User: The target is a DUF3836 domain-containing protein from Prevotella: MKKFVFATLMCVAAMSAKAQVLTSETVNNVYEAVSNKADGDYYYNAERKGKDITTMYVYQKATNSKGDITLKPYLKYEYDYALDGTLKNRVAYRWNDSHSDWECTARYDYTLTDNNYFAEFSRYNQKANRFDLPLDRMVYTLKDSINHVICYHRDRPSASFQLVSETAVKEPFVLLAKK

The starting nanobody, numbered sequentially along its chain: QVQLVESGGGSVQAGGSLRLSCAASGNTSIIGTMGWFRQAPGKEREGVAALSTGSGSTYYADSVKGRFTVSLDNAKNTVYLQMNSLKPEDTALYYCAAIDPLLLLLSLSTESYDYWGQGTQVTVSA

Folding the sequences together gives this model.
């Protein structure tokens, strides 16, 4: 009974605008979820500044001919946060075996306005050494008790976005399910 | 940790149907989007369909709209691709893939997906 009241108070306090957007805490929760049970094909490691994860590394596990477990670099993510702890962007890298170095591949940008939360995907242009304009755009809209998810796509940075999906979800949108 | 295993591939005549399955195991709570991709001989891997596990949103390539349906069985942690009215040009190795929930994306771009299955062959004869 007291536990129920306490959980209700925490939900009310967490109902501030940050409950439905990605934050440093969201990134920490994902890392804890993947790193605590390293019984699969991947191993995870992180670098931090204070409590905030700034870089997450993903390694593939492999077994050599002697039966030893080895770790091969696979993916790397760099995170940038606003002063209020909201996630501004995530830069993705993939390991390039030929160069023994990380190769930038993509950037994910997150923007919160009054009623909309935007998530955008951009490819890294290796020749230009910069990110292209976004190719995918997700719009998360909160209106009353109904969440709307609208997905846009374009084939090239110079093209107009086309609507490719629209879904109305009655339940509050939870960005990461907790266990 | 996430592990993805495809099944249900095979050979079928044009106009036929197949249902592919992608069983996800391990820590499936970190899966935000599941996608189906295909690679025909001599071609690059292309997106076919995607589904958000949170919102239920779906996104289909133009070449498969109206013929293919992606769906999720949460109880079995399995994503399905129902392929109807199959054509010889649907012949390919089909992969399932996953994106973590931090991306908040519904995408058919291969570079958006972090975790991949081994693939299952679909062959459609004329």
């Amino acid at each position: 009974m007291k536990k129920f009241v306490f959980a209700t108070l925490m939900c009310v306090a967490a109902m501030s605008a940050k409950a439905q957007v990605l934050t440093s805490e969201t990134v920490n929760n994902v890392y804890e979820a993947v790193s605590n049970k390293a019984d699969g094909d991947y191993y995870y490691n992180a670098e931090r500044k204070g409590k905030d994860i700034t870089t997450m590394y993903v390694y593939q596990k492999a077994t050599n001919s002697k039966g030893d477990i080895t770790l091969k670099p696979y993916l790397k993510y760099e995170y940038d946060y606003a002063l209020d702890g909201t996630l501004k962007n995530r830069v993705a890298y993939r390991w390039n075996d030929s160069h023994s170095d990380w190769e930038c591949t993509a950037r994910y940008d997150y923007t919160l306005t009054d009623n909309n939360y935007f998530a955008e995907f951009s490819r890294y242009n290796q020749k230009a050494n910069r990110f292209d304009l976004p190719l995918d755009r997700m719009v998360y809209t909160l209106k009353d008790s109904i969440n709307h998810v609208i997905c846009y796509h374009r084939d090239r940075p110079s093209a107009s976005f086309q609507l490719v999906s629209e879904t109305a979800v009655k339940e509050p949108f939870v960005l990461l399910a907790k266990k | 940790q996430v592990q993805l295993v495809e099944s249900g591939g095979g050979s079928v005549q044009a106009g036929g149907s197949l249902r592919l399955s992608c069983a996800a195991s391990g820590n499936t709570s970190i899966i935000g989007t599941m996608g189906w991709f295909r690679q025909a001989p001599g071609k690059e891997r292309e997106g076919v369909a995607a589904l958000s596990t949170g919102s239920g949103s779906t996104y289909y390539a133009d070449s498969v709209k109206g013929r293919f349906t992606v769906s999720l069985d949460n109880a079995k942690n399995t994503v399905y691709l129902q392929m109807n009215s199959l054509k010889p040009e649907d012949t390919a190795l089909y992969y399932c893939a996953a994106i973590d929930p931090l991306l908040l994306l519904l995408s058919l771009s291969t570079e958006s997906y972090d975790y991949w299955g081994q693939g299952t062959q679909v062959t459609v004869s004329a």

Model: All structures and binding effects described here are computed predictions, not measurements.

User: What does p.Leu104Val do to the nanobody?

Model: Predicted binding is much weaker. Leu104, in CDR3, nestles among target Leu22, Tyr117, Tyr140, Phe173 and Leu175. The mutant cannot be placed reliably; shorter valine may fail to fill that hydrophobic site.

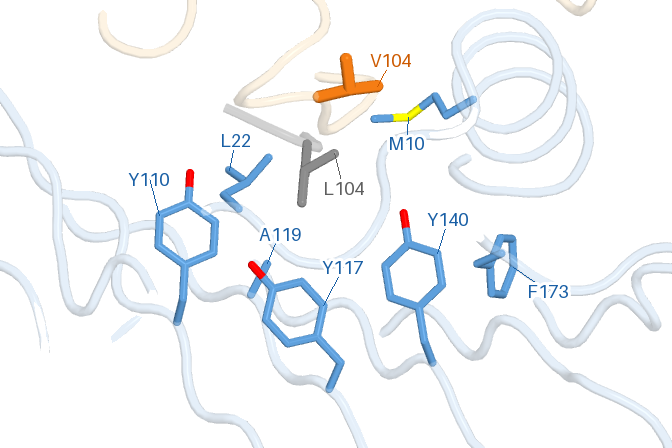
The p.Leu104Val swap near target Leu22, Tyr117 and Tyr140, with the old side chain gray, the new one orange and target residues blue. In every panel, a dashed line is a polar contact in that particular model; the text counts only contacts that most of the models share.

User: And p.Ile30Thr?

Model: It is predicted to impair binding severely. Ile30, in CDR1, rests against Val34 on a target helix. No dependable pose emerges with threonine, whose hydroxyl probably suits this greasy contact poorly.

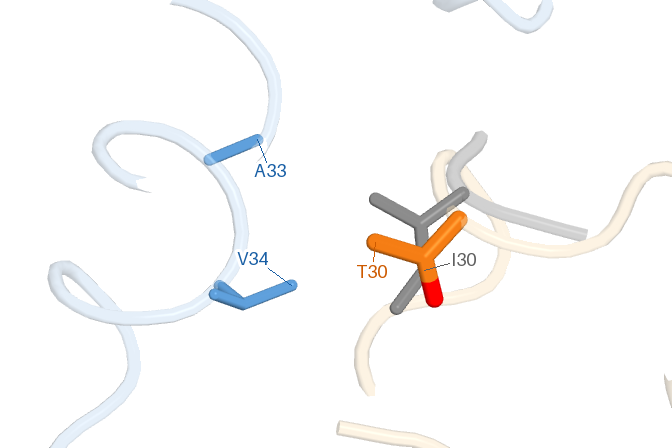
The p.Ile30Thr swap beside target Ala33 and Val34.

User: What about p.Asp100Glu?

Model: This mutant is less likely to bind, by the model. Asp100, in CDR3, forms a salt bridge with target Arg90. Glutamate loses it and only grazes target Val30, Val34 and Tyr44, although binder Gln1 gains contacts. The charge is unchanged, so length seems to matter.

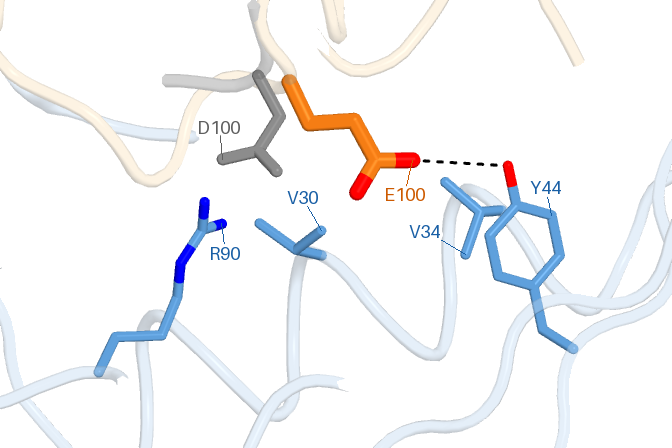
The p.Asp100Glu swap with target Val30, Val34, Tyr44 and Arg90.

User: How does p.Asn27Asp + p.Tyr59Gln + p.Leu104Phe fare?

Model: The combination is predicted to be very harmful. In the working design, CDR1's Asn27 brushes target Val34, CDR2's Tyr59 lies against target His153 and Val164, and Leu104 fills its hydrophobic site. Losing one ring or crowding in another could hurt, but the pose is uncertain and no swap can be singled out.

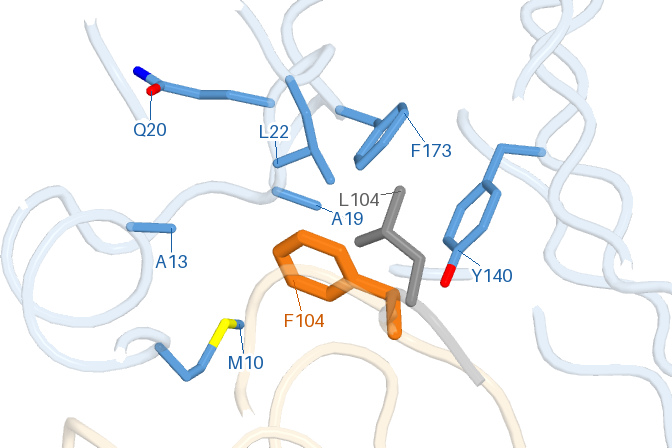
The p.Leu104Phe swap near target Leu22, Tyr140 and Phe173.

User: What happens with p.Ser112Ala?

Model: It is predicted to improve binding, and becomes the working design. Ser112, in CDR3, hardly reaches target Tyr108 and Phe121. Alanine settles against Phe121 and hydrogen-bonds through its backbone to Tyr108, though binder Leu105 loses target Ala119. These aromatic neighbours may prefer a nonpolar side chain.

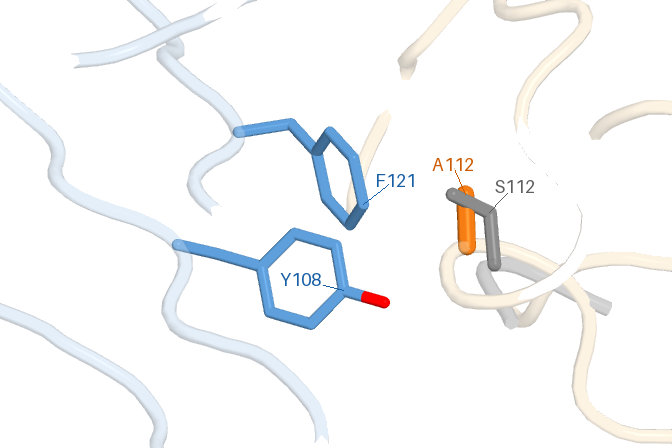
The p.Ser112Ala swap beside target Tyr108 and Phe121.

User: And p.Ile31Val + p.Ser107Tyr + p.Tyr113Phe?

Model: Predicted binding is far weaker, with no trustworthy pose. Ile31, in CDR1, only skims target Val5. In CDR3, Ser107 hydrogen-bonds to target Asp136, and Tyr113 makes a backbone hydrogen bond with target Arg94. A bulky ring replacing serine is a plausible cause, though it is not tested alone.

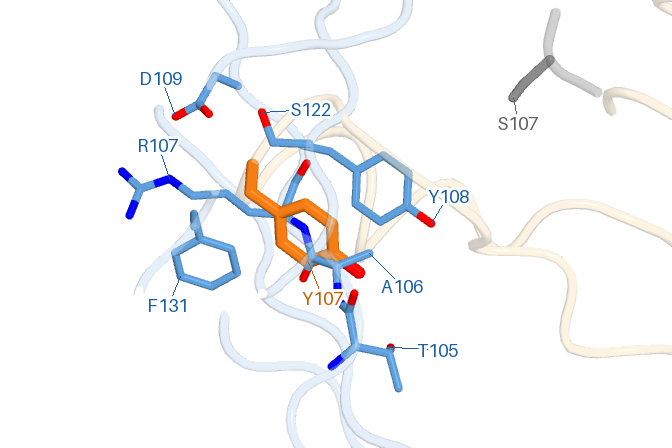
The p.Ser107Tyr swap, laid onto the earlier design's pose, near target Arg107, Tyr108 and Phe131.

User: What about p.Gly54Glu + p.Leu104Glu + p.Glu111Arg?

Model: The model finds this mutant much less likely to bind and cannot place it convincingly. Gly54, in CDR2, grazes target Phe173, Leu104 contacts target Tyr140, and CDR3's Glu111 pairs with target Arg123. Charging a hydrophobic position and setting arginine opposite arginine could both be costly.

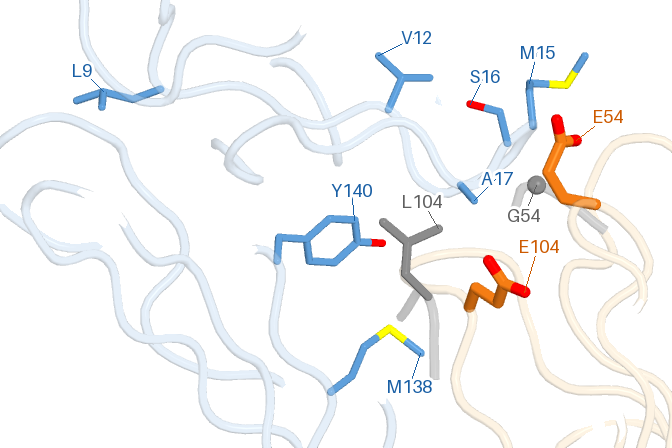
The p.Leu104Glu and p.Gly54Glu swaps, with target residues including Met138 and Tyr140.

User: How about p.Ser57Asn + p.Leu106His + p.Asp114Gln?

Model: These are predicted to impair binding greatly. Ser57, in CDR2, hydrogen-bonds to target Thr167. In CDR3, Leu106 sits against target Met138 and Cys151, while Asp114 bonds to target Tyr77 and forms a salt bridge with Arg90. The pose becomes unreliable, perhaps because a greasy contact turns polar while a charge disappears.

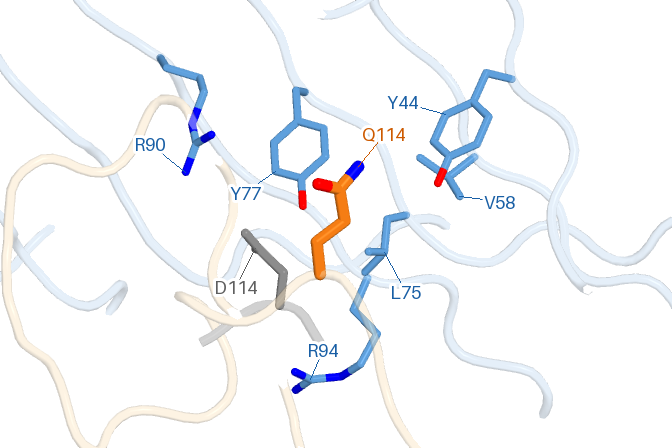
The p.Asp114Gln swap near target Leu75, Tyr77, Arg90 and Arg94.

User: What does p.Leu106Phe do?

Model: Predicted binding is weaker. Phenylalanine keeps leucine's contacts with target Met138 and Cys151, while binder Ser109 trades its hydrogen bond with target Arg123 for one with Asp136. The ring may nudge the loop, but the contacts do not clearly explain the loss.

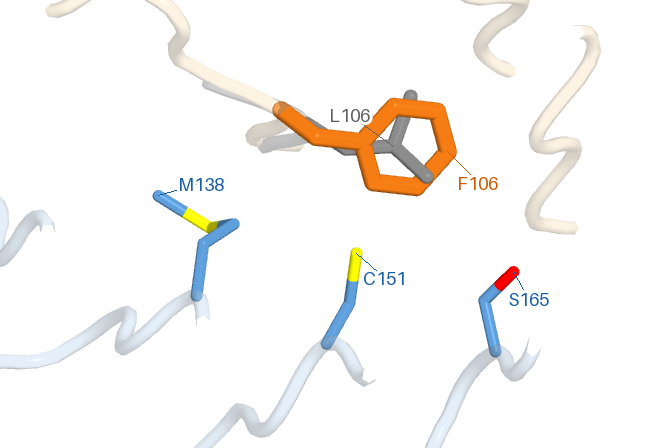
The p.Leu106Phe swap beside target Met138, Cys151 and Ser165.

User: And p.Gly26Pro + p.Tyr59Trp + p.Ser107Lys?

Model: Together they are predicted to be very harmful, leaving the pose unresolved. Gly26, in CDR1, has no lasting target contact, but proline could restrict the loop. Tryptophan might crowd Tyr59's place by target His153 and Val164. Lysine complements target Asp136 in charge, yet may be too long to replace Ser107's hydrogen bond.

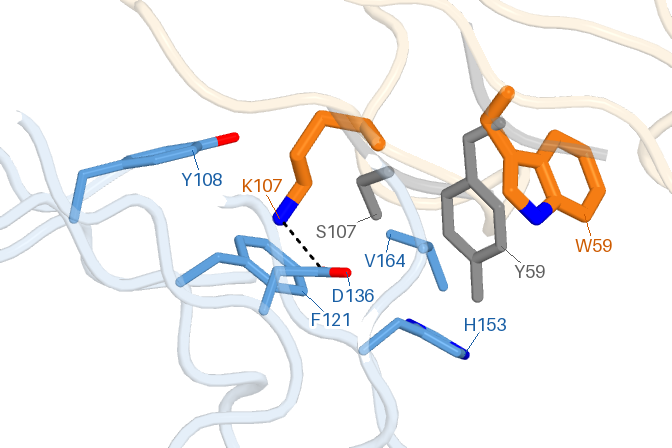
The p.Ser107Lys and p.Tyr59Trp swaps with target Asp136, His153 and Val164.

User: What about p.Thr53Val?

Model: It is predicted to be harmless but no help, so the working design stays. Thr53, in CDR2, touches target Phe6, whereas valine holds no consistent contact. That interaction apparently contributes little.

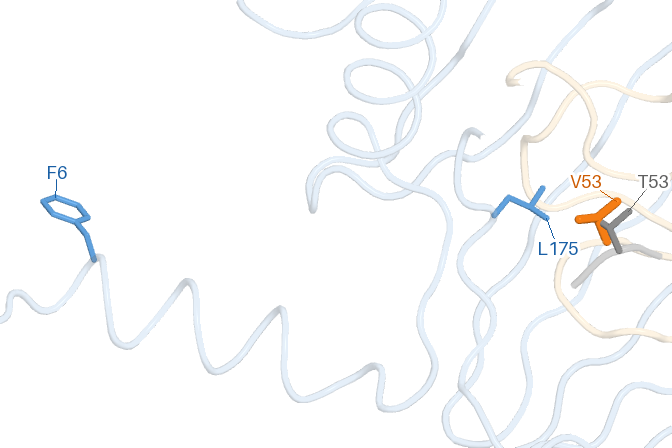
The p.Thr53Val swap near target Phe6 and Leu175.

User: And p.Leu102Phe?

Model: Predicted binding is about the same, and leucine stays. Leu102, in CDR3, leans on Thr26, Val27 and Val30 of a target helix. Phenylalanine gives up Val27 but reaches target Leu22 and Leu175, seemingly an even exchange of hydrophobic contacts.

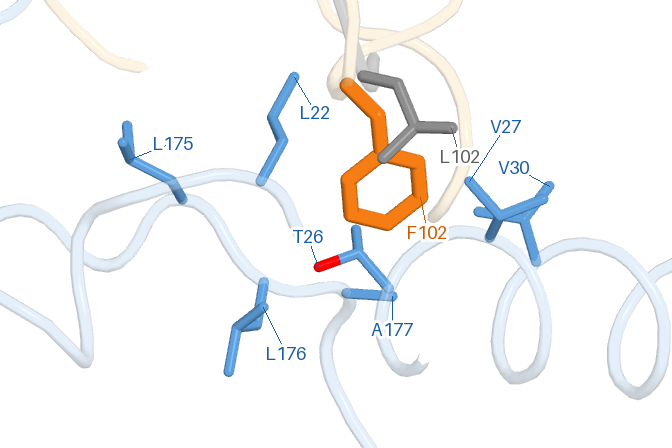
The p.Leu102Phe swap among target Leu22, Thr26, Val27, Val30 and Leu175.

User: What happens with p.Ala112Val?

Model: This mutant is more likely to bind, by the model, and becomes the working design. Valine lies against both target Tyr108 and Phe121, replacing alanine's backbone bond to Tyr108. The pose shifts: binder Asn27 gains a hydrogen bond to the backbone of target Ala33, while some contacts with target Arg123 and Tyr74 disappear. Extra nonpolar contact may help, as may the repositioning.

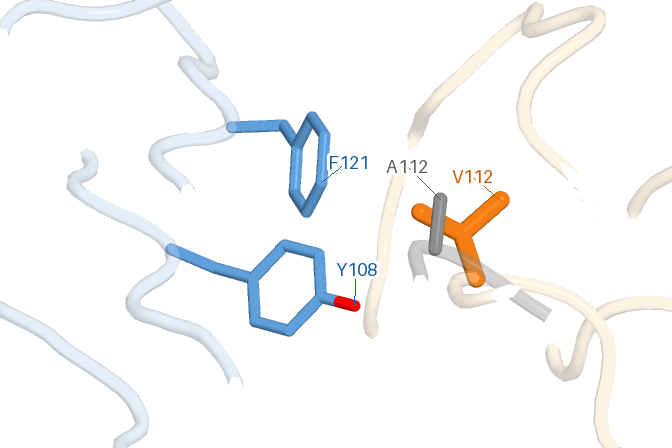
The p.Ala112Val swap beside target Tyr108 and Phe121.

User: How does p.Ser55Lys + p.Leu102Val + p.Val112Leu fare?

Model: It is predicted to impair binding sharply. Ser55, in CDR2, touches target Phe173, Leu102 meets the target helix, and Val112 lies against the two aromatic rings. No credible pose remains. Added charge, shorter reach at 102 or excess bulk at 112 could each contribute.

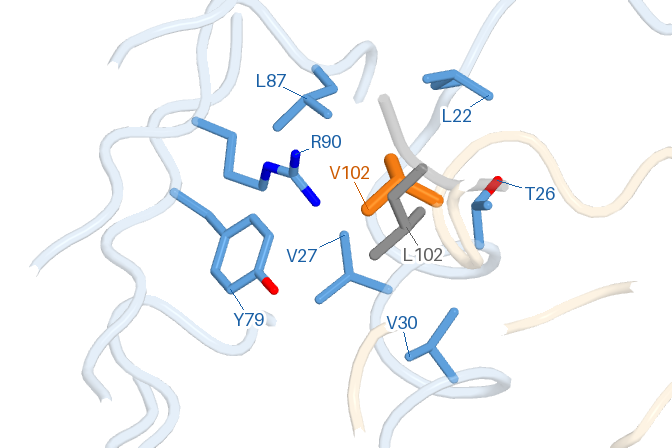
The p.Leu102Val swap near target Thr26, Val27, Val30 and Tyr79.

User: What about p.Thr28Ala + p.Leu106Phe + p.Tyr113Asp?

Model: Predicted binding is much weaker, and the placement is uncertain. Thr28, in CDR1, has no stable contact, and Tyr113 now only brushes target Arg94. Phenylalanine at 106, facing target Met138 and Cys151, is already unfavorable alone in the earlier prediction. The other swaps may deepen the loss, though their contacts do not show how.

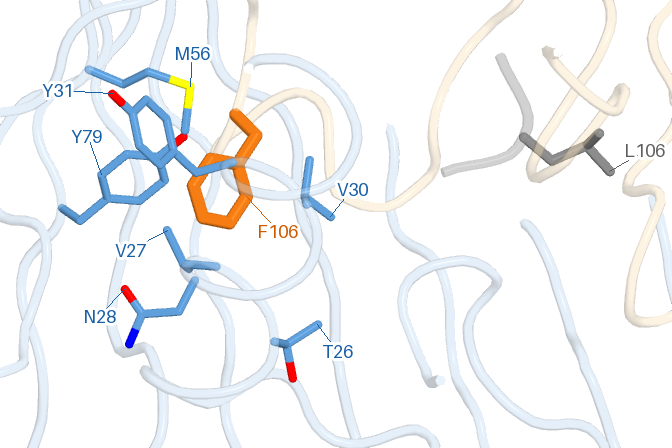
The p.Leu106Phe swap, laid onto the earlier design's pose, near target Val27, Val30, Tyr31 and Tyr79.

User: And p.Ser29Phe + p.Leu103Ala + p.Val112Ala?

Model: The combination is predicted to be helpful, and becomes the working design. In CDR1, Phe29 merely grazes target Val34, where serine skimmed Ala33, Leu176 and Ala177. In CDR3, Ala103 keeps target Tyr108 but loses leucine's contact with Arg90 and backbone bond to Tyr110. Ala112 keeps target Phe121 but releases Tyr108.

The pose shifts, bringing binder Leu102 against target Tyr79, Leu105 against Asp136 and Glu111 against Arg123, while other contacts lapse. Smaller side chains may let the loop reseat, but no single swap can be credited. Valine's earlier advantage at 112 may depend on its neighbours.

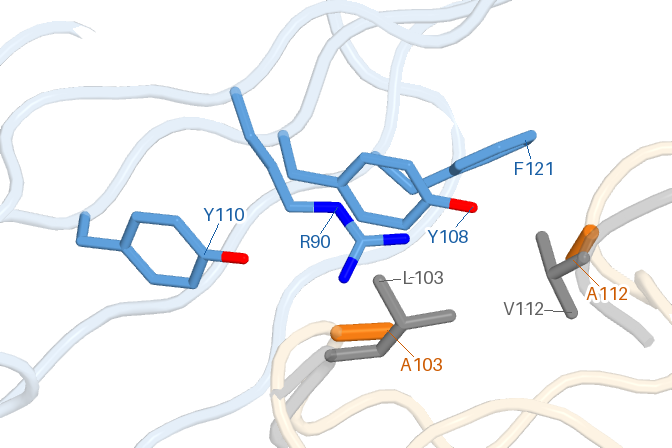
The p.Leu103Ala and p.Val112Ala swaps with target Arg90, Tyr108, Tyr110 and Phe121.

User: What does p.Pro101Lys do?

Model: It is predicted to impair binding. Pro101, in CDR3, lightly touches target Val30 and Leu175, and lysine finds no steady partner. The pose moves, separating binder Leu102 from target Leu22, Leu105 from Asp136 and Tyr115 from Leu75. Proline probably helps by holding the loop's shape.

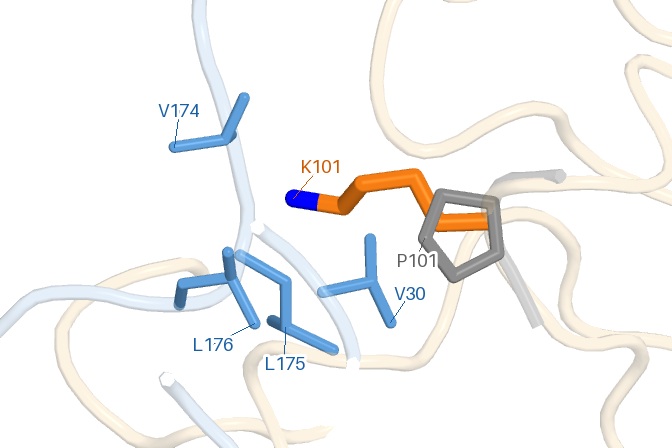
The p.Pro101Lys swap near target Val30, Val174, Leu175 and Leu176.

User: Which design comes out best overall?

Model: The one carrying p.Ser29Phe + p.Leu103Ala + p.Ser112Ala relative to the start. Its predicted binding is far stronger, and its interface is modelled with confidence.

Its sequence: QVQLVESGGGSVQAGGSLRLSCAASGNTFIIGTMGWFRQAPGKEREGVAALSTGSGSTYYADSVKGRFTVSLDNAKNTVYLQMNSLKPEDTALYYCAAIDPLALLLSLSTEAYDYWGQGTQVTVSA

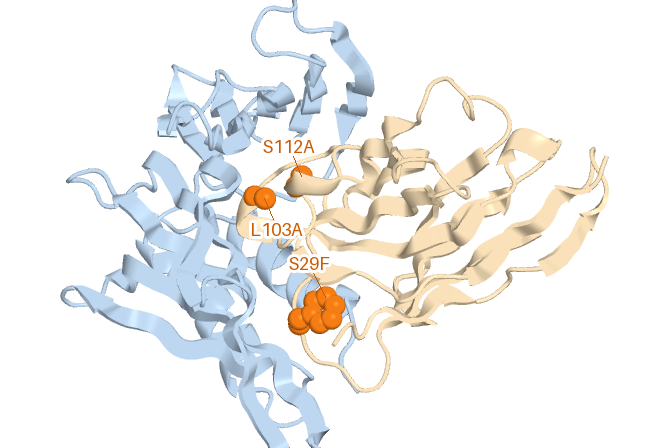
The whole final complex, with the target pale blue, the binder pale orange and side chains that differ from the start as orange spheres.

User: What does this target want from a binder?

Model: The predictions favor a hydrophobic CDR3 stretch fitted closely to the target's strands and helix. That means leucine at binder 104 against target Leu22, Tyr117 and Tyr140, leucine at 106 against Met138 and Cys151, and leucine or phenylalanine at 102 by Val30. Position 112 suits alanine or valine against target Phe121, and alanine works at 103 in the final combination. Pro101 appears to support the loop, while CDR1's Ile30 covers target Val34.

Around this core, they favor binder Asp100 paired with target Arg90. The best design also keeps binder Glu111 with target Arg123, Ser107 with Asp136, Asp114 with Tyr77, Ser57 with Thr167 and Tyr59 against Val164, although these positions change only in combinations.

The predictions argue against shortening 104, making 30 polar, lengthening the acid at 100, putting phenylalanine at 106 or replacing Pro101 with lysine. Bulky residues at 107 and a positive charge at 111 also look risky, on less direct evidence.